A binder for this site on a transcription elongation factor from Pseudomonadota has to fit a surface of mixed chemistry. Aliphatic and aromatic side chains lie among acidic and basic ones, spread over strands, helices and loops, and any polar group that is covered must give up some of its water. The binder here is a nanobody. All structures and binding outcomes come from computed models of the complex and assessments of their interfaces, with nothing measured.

Target sequence: MSSAFTKEQDDDELRMELPDRPISPHRNLVTPEGFALIEAELARLHKELEAAQAQDDKAAAARAARDFRYWSARRASAEIVRPIPDHEQARFGHRIVIEDESGKRQSFRLVGEDEADPAKGLIPYVAPLAKALLGKSVGDGVEVIHHSARIVEIG

Starting nanobody: EVQLVESGGGLVQPGGSLRLSCAASGFTFNLLFPIGWVRRAPGKGEELVARINYLEDTTSYADSVKGRFTISADISKNTAYLQMNSLRVEDTAVYYCARMYIGGGGRSVTIDYWGQGTLVTVSS

Residues are numbered sequentially along each chain, without an antibody numbering scheme. In the starting model, the binder's CDR1 lies against target residues including Q106, F108 and P118, while CDR2 meets I123, P128, L129, V144 and I145. Each design is made from the current lead, the best variant so far, and compared with it.

The first design combines L55I in CDR2 with G104P in CDR3. Binder L55 rests against target I123, A127 and L129 and shares a backbone hydrogen bond with L129, while G104 has no steady contact. When both mutations are introduced, the predicted complex is much tighter, and this design becomes the current lead. I55 keeps the hydrogen bond and lies against target P118 and I123, and P104 grazes target A116 and D117. Binder N30, L32 and I102 gain contacts with target Q106, G121 and P118, respectively. Isoleucine may fit better, or proline may steady CDR3, but their contributions cannot be separated.

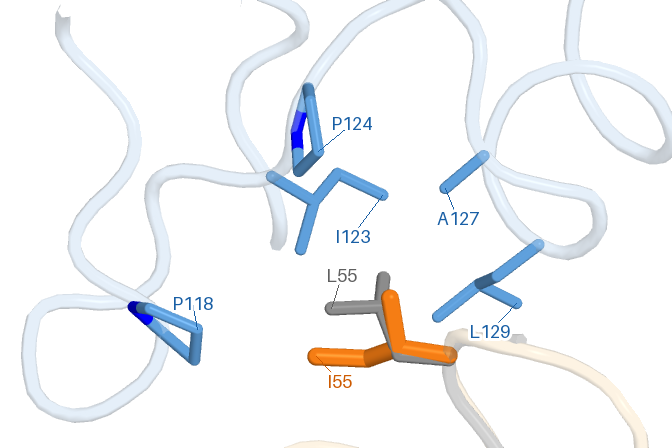
L55I is shown with target P118, I123, A127 and L129, the old side chain in gray, the new one in orange and target residues in blue. Each close-up shows one of several predicted models, with close polar atoms joined by dashes; some don't hold up in repeat predictions, and the text doesn't count them.

L31T alters a CDR1 leucine that touches target Q106, F108, L129, V144 and H147 and makes a backbone hydrogen bond to Q106. In this variant, the modelled association is far weaker than in the current lead. No reliable bound arrangement emerges. Threonine is shorter and carries a hydroxyl, so it probably leaves this largely nonpolar space poorly filled.

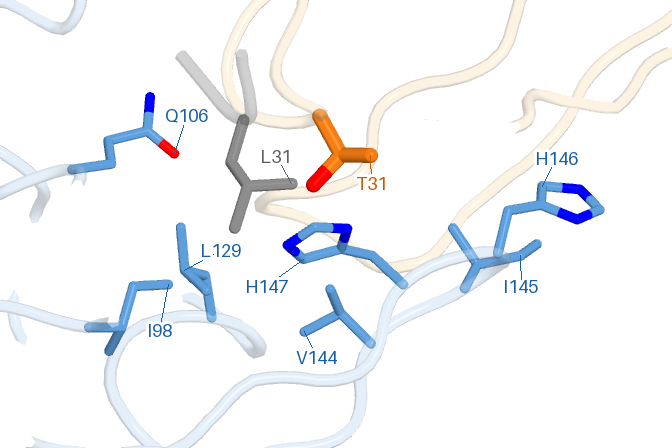
L31T is overlaid on the lead's pose, among target Q106, L129, V144 and H147.

L32F and F33Y change neighbouring CDR1 residues. L32 sits against target F108, P118 and G121, and F33 against target A119. Given this pair, predicted binding drops sharply. The model cannot place the nanobody with confidence. A ring at position 32 may crowd its surroundings, or the added hydroxyl at 33 may be poorly accommodated, and this design cannot tell the two apart.

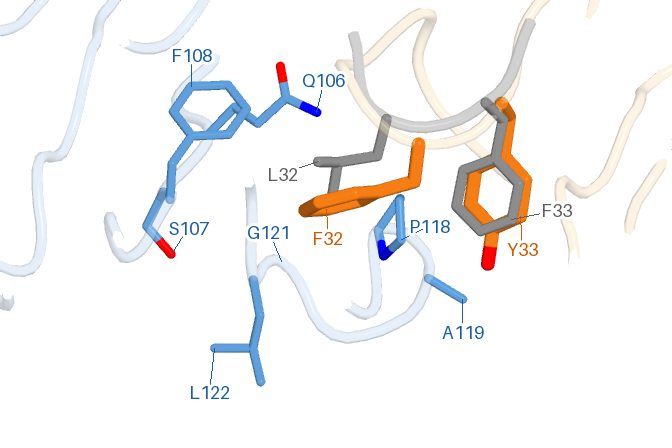
L32F and F33Y are laid onto the lead's pose, near target F108, P118, A119 and G121.

Another design pairs E56D in CDR2 with G103Y in CDR3. E56 only brushes target A127 and P128, as G103 does target P118. Set against the current lead, the variant is computed to bind far less well. It has no dependable pose, and the faint original contacts do not explain the loss. Shortening the acid or replacing a flexible glycine could each disturb the shape of a loop.

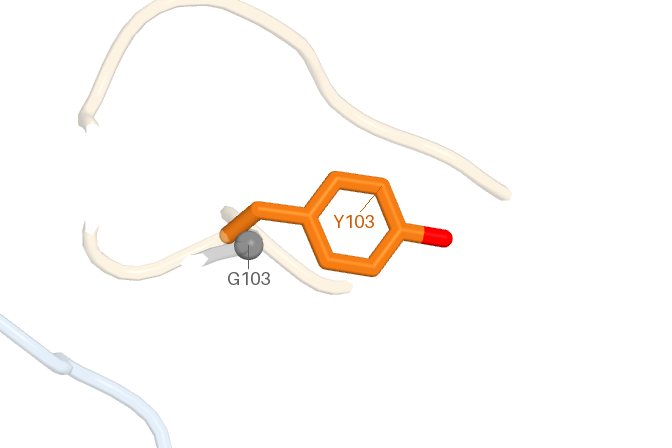
G103Y is superimposed on the lead's pose, with no target residue near enough to be drawn.

T28D and I55F put an acid in CDR1 and an aromatic ring in CDR2. T28 makes glancing contact with target K104, while I55 meets target P118 and I123 and bonds to the L129 backbone. Should both be adopted, the target is expected to be held much more weakly. No convincing complex forms in the model. A bulky ring might pry the bonded backbones apart, although this design alone cannot assign the loss to either mutation.

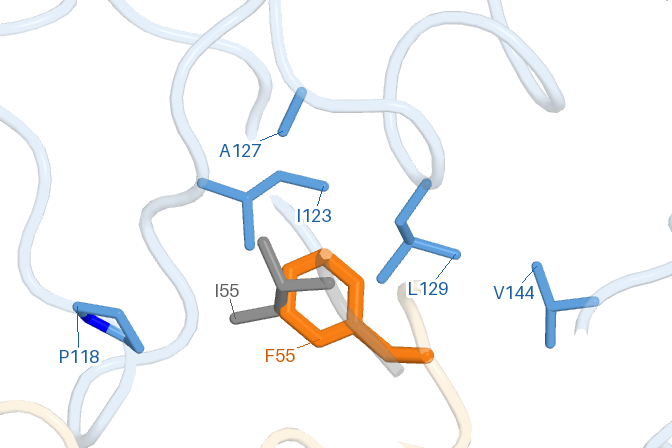
I55F is placed on the lead's pose, beside target P118, I123, A127 and L129.

L32W puts the largest side chain in place of the leucine that contacts target F108, P118 and G121. When it is introduced, the predicted complex is far weaker. The nanobody's position becomes uncertain. Since this mutation comes alone, it suggests that a space suited to leucine cannot readily take a broad, rigid indole.

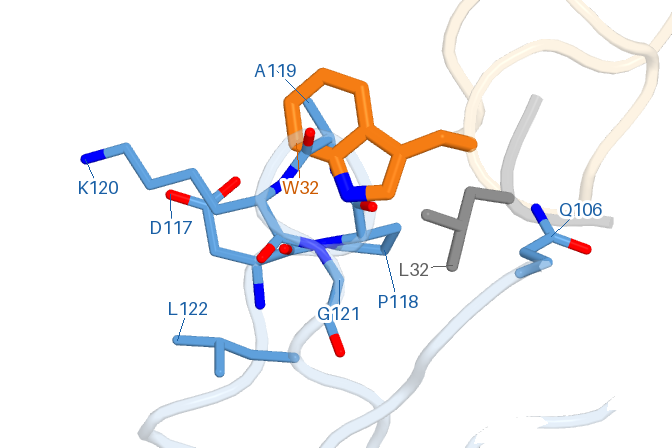
L32W is overlaid on the lead's pose, with target Q106, P118, A119 and G121.

L31V shortens the leucine surrounded by target Q106, F108, L129, V144 and H147 while keeping it nonpolar. In this variant, computed binding is much weaker than in the current lead. Again there is no trustworthy pose. Valine and threonine have similar shapes and fare alike, so polarity alone is an unlikely explanation. The site probably needs the reach of leucine, which branches one carbon farther from the backbone.

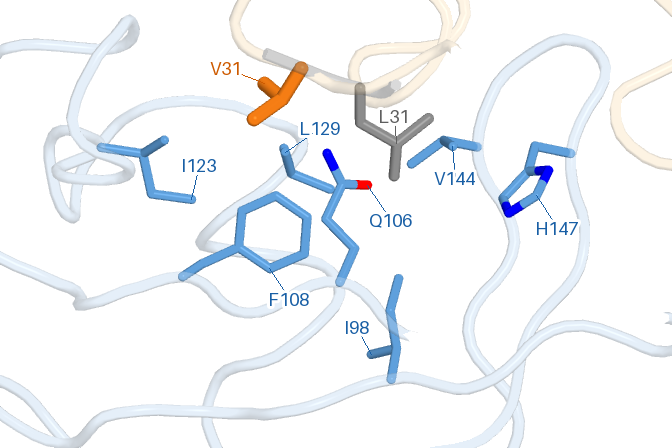
L31V is laid onto the lead's pose, among target Q106, F108, L129, V144 and H147.

Y54R replaces a CDR2 tyrosine that leans on target I145. With this mutation, predicted binding falls steeply. The model settles on no clear binding mode. An aromatic ring offers isoleucine a broad nonpolar face, which a flexible, charged arginine presumably cannot supply.

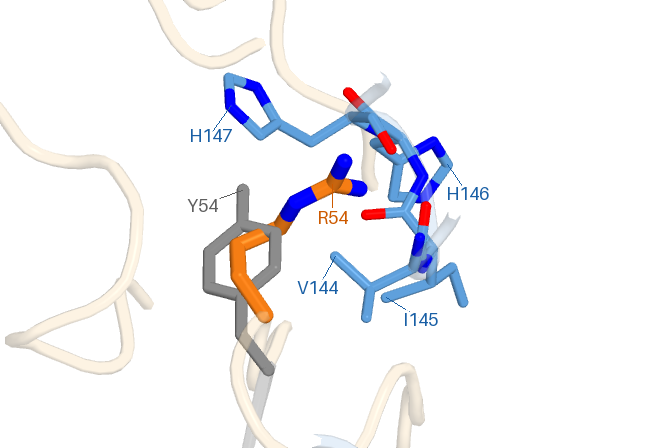
Y54R is superimposed on the lead's pose, next to target V144, I145, H146 and H147.

F33H puts a smaller, more polar ring where phenylalanine meets target A119. Compared with the current lead, the variant is about equal in modelled binding, and it is not carried forward. H33 only skims A119, and binder N30 loses its contact with target Q106. Neither the full phenyl contact nor that of N30 appears essential.

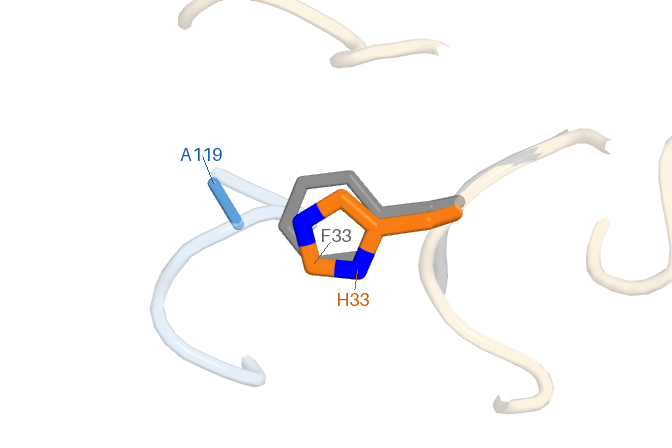
F33H is shown beside target A119.

T58S removes a methyl group from a CDR2 residue that lightly touches target I145. Should it be adopted, the target is predicted to be held far more weakly. No reliable pose remains, and so slight a contact does not account for so large a loss. The branched threonine may help to maintain the conformation of CDR2.

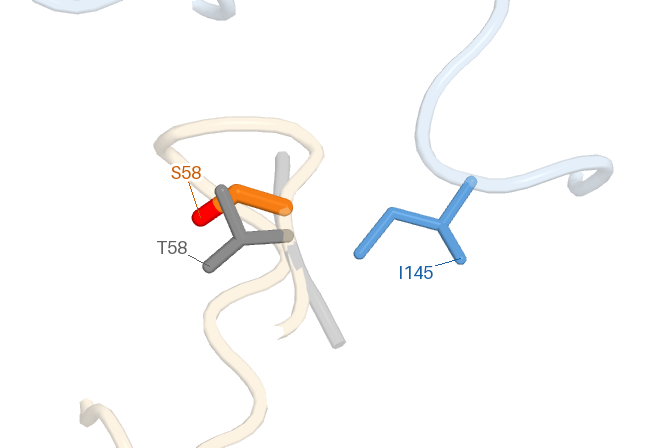
T58S is placed on the lead's pose, near target I145.

D57A removes the carboxylate from a CDR2 residue that contacts target P128 and I145 and hydrogen-bonds to the I145 backbone. When it is introduced, the modelled complex is much tighter, and the design becomes the current lead. A57 retains only the P128 contact. Binder Y54 now reaches target V144, while L31 loses touch with it. The likely explanation is that stripping water from a charge among nonpolar side chains costs more than the hydrogen bond repays.

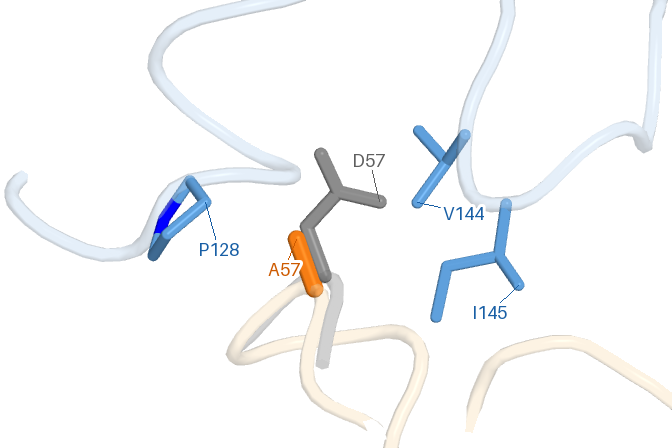
D57A is shown with target P128, V144 and I145.

Y101K exchanges a CDR3 tyrosine lying against target A119 for lysine. In this variant, predicted binding is stronger than in the current lead, which it replaces. K101 also lies against A119, so the contacts do not explain the gain. Its methylene groups may preserve the packing while its charge suits a target segment containing E113, D114 and D117, though no salt bridge is seen.

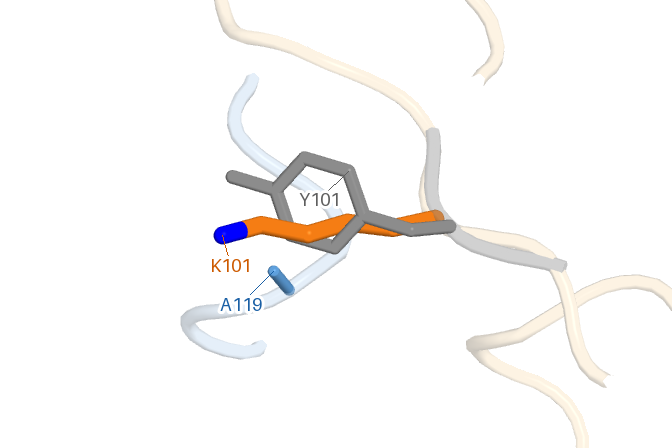
Y101K is shown next to target A119.

P104I changes the CDR3 proline, which in the current lead rests on target D117. Given this mutation, computed binding stays about level, and proline is retained. I104 makes the same contact. The conformational restraint of proline therefore seems unnecessary in this background.

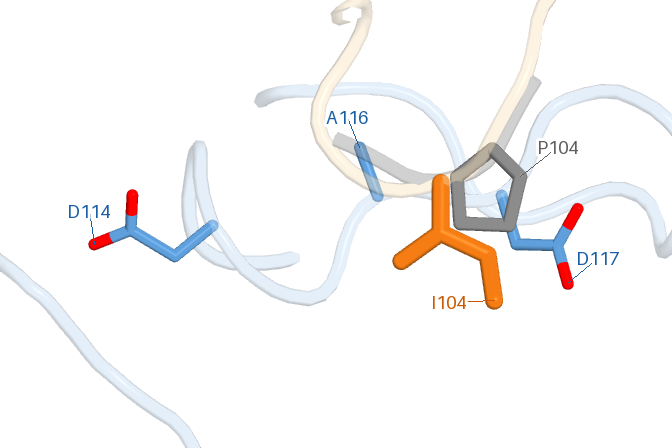
P104I is shown with target D114, A116 and D117.

Y54F takes the hydroxyl from the tyrosine that now covers target V144 and I145. Set against the current lead, the variant is practically indistinguishable in predicted binding, and tyrosine stays. F54 touches only I145, and binder P104 loses its contact with target D117. Taken with Y54R, this suggests that the ring matters and the hydroxyl adds little.

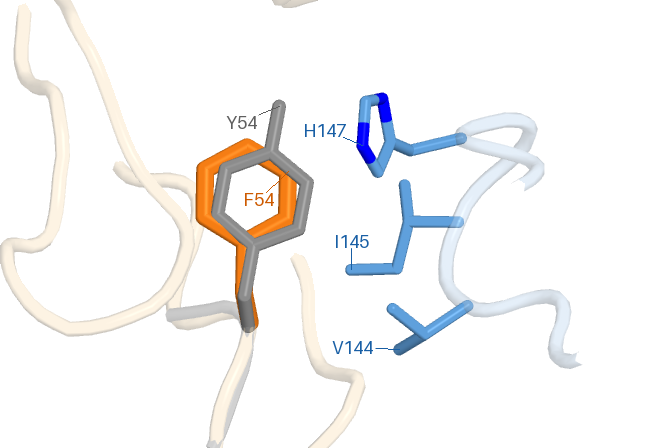
Y54F is shown beside target V144, I145 and H147.

L32Y substitutes a phenol ring at the leucine set against target F108, P118 and G121. Should it be adopted, the target is expected to be held more weakly, so leucine remains. Y32 hydrogen-bonds to the backbone of target S107 and keeps F108 and G121, but trades P118 for A119. Binder P104 also parts from target D117. Every design with an aromatic residue at position 32 loses ground, which suggests that leucine's shape is worth more here than an added hydrogen bond.

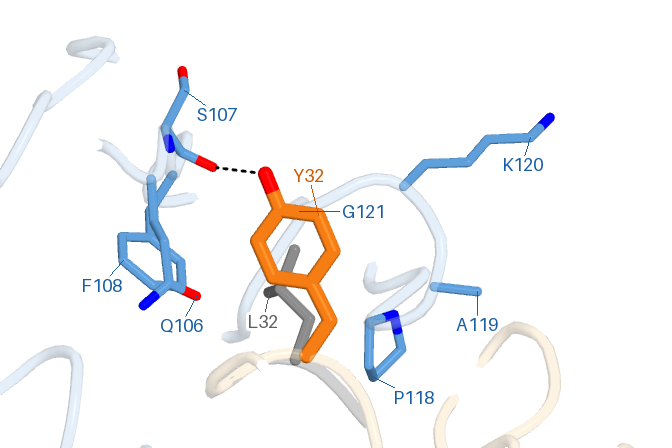
L32Y is shown among target S107, F108, P118, A119 and G121.

A57D restores aspartate where alanine touches target P128. When it is introduced, the predicted complex is weaker, and alanine is kept. D57 contacts target P128 and V144 and regains the hydrogen bond to the I145 backbone, while binder Y54 loses V144. The preference for alanine thus holds with K101 present. Besides being costly to bury, aspartate may keep the Y54 ring from settling fully.

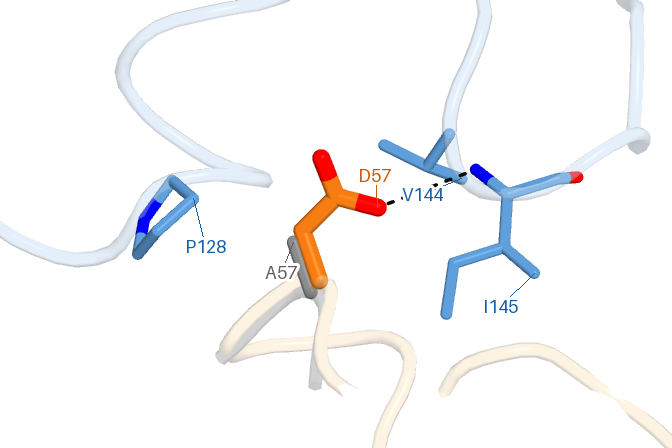
A57D is shown with target P128, V144 and I145.

T28D, now on its own, changes a threonine that rests against target K104. In this variant, modelled binding is about as strong as in the current lead, which stays unchanged. D28 keeps the contact without an evident salt bridge. Its tolerance here points to I55F as the likelier cause of the earlier paired loss, although the background has since changed.

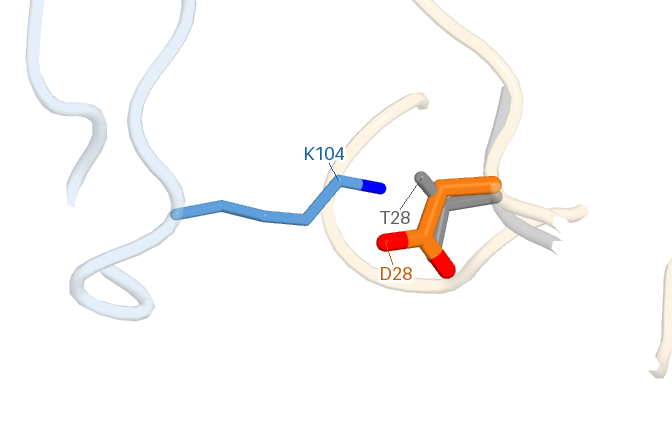
T28D is shown next to target K104.

The best design overall carries L55I, D57A, Y101K and G104P, and is predicted to bind far better than the starting nanobody.

Its sequence: EVQLVESGGGLVQPGGSLRLSCAASGFTFNLLFPIGWVRRAPGKGEELVARINYIEATTSYADSVKGRFTISADISKNTAYLQMNSLRVEDTAVYYCARMKIGPGGRSVTIDYWGQGTLVTVSS

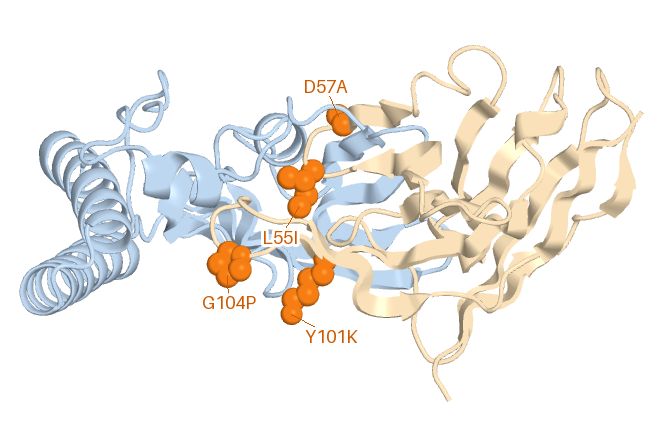
The whole final complex is shown with the target in pale blue, the binder in pale orange and the side chains that differ from the start as orange spheres.

For this target, the predictions favor closely fitted nonpolar side chains in CDR1 and CDR2. Binder position 31 calls for leucine, reaching toward target F108, L129, V144 and H147, and position 32 for another leucine against target F108, P118 and G121. Position 54 suits tyrosine or phenylalanine over target I145. Isoleucine serves at 55, with its backbone bonded to target L129, while 57 does better with a small, uncharged alanine beside target P128. Threonine is best kept at 58, and lysine is preferred to tyrosine at 101, for reasons the contacts leave open. Binder positions 28, 33 and 104 allow some latitude, accepting aspartate, histidine and isoleucine, respectively.

The predictions argue against shortening the side chain at 31, placing aromatic bulk at 32 and probably at 55, and bringing charge to the nonpolar patch from 54 or 57. At both 32 and 57, they prefer a nonpolar side chain that fits to a polar one that offers an extra hydrogen bond.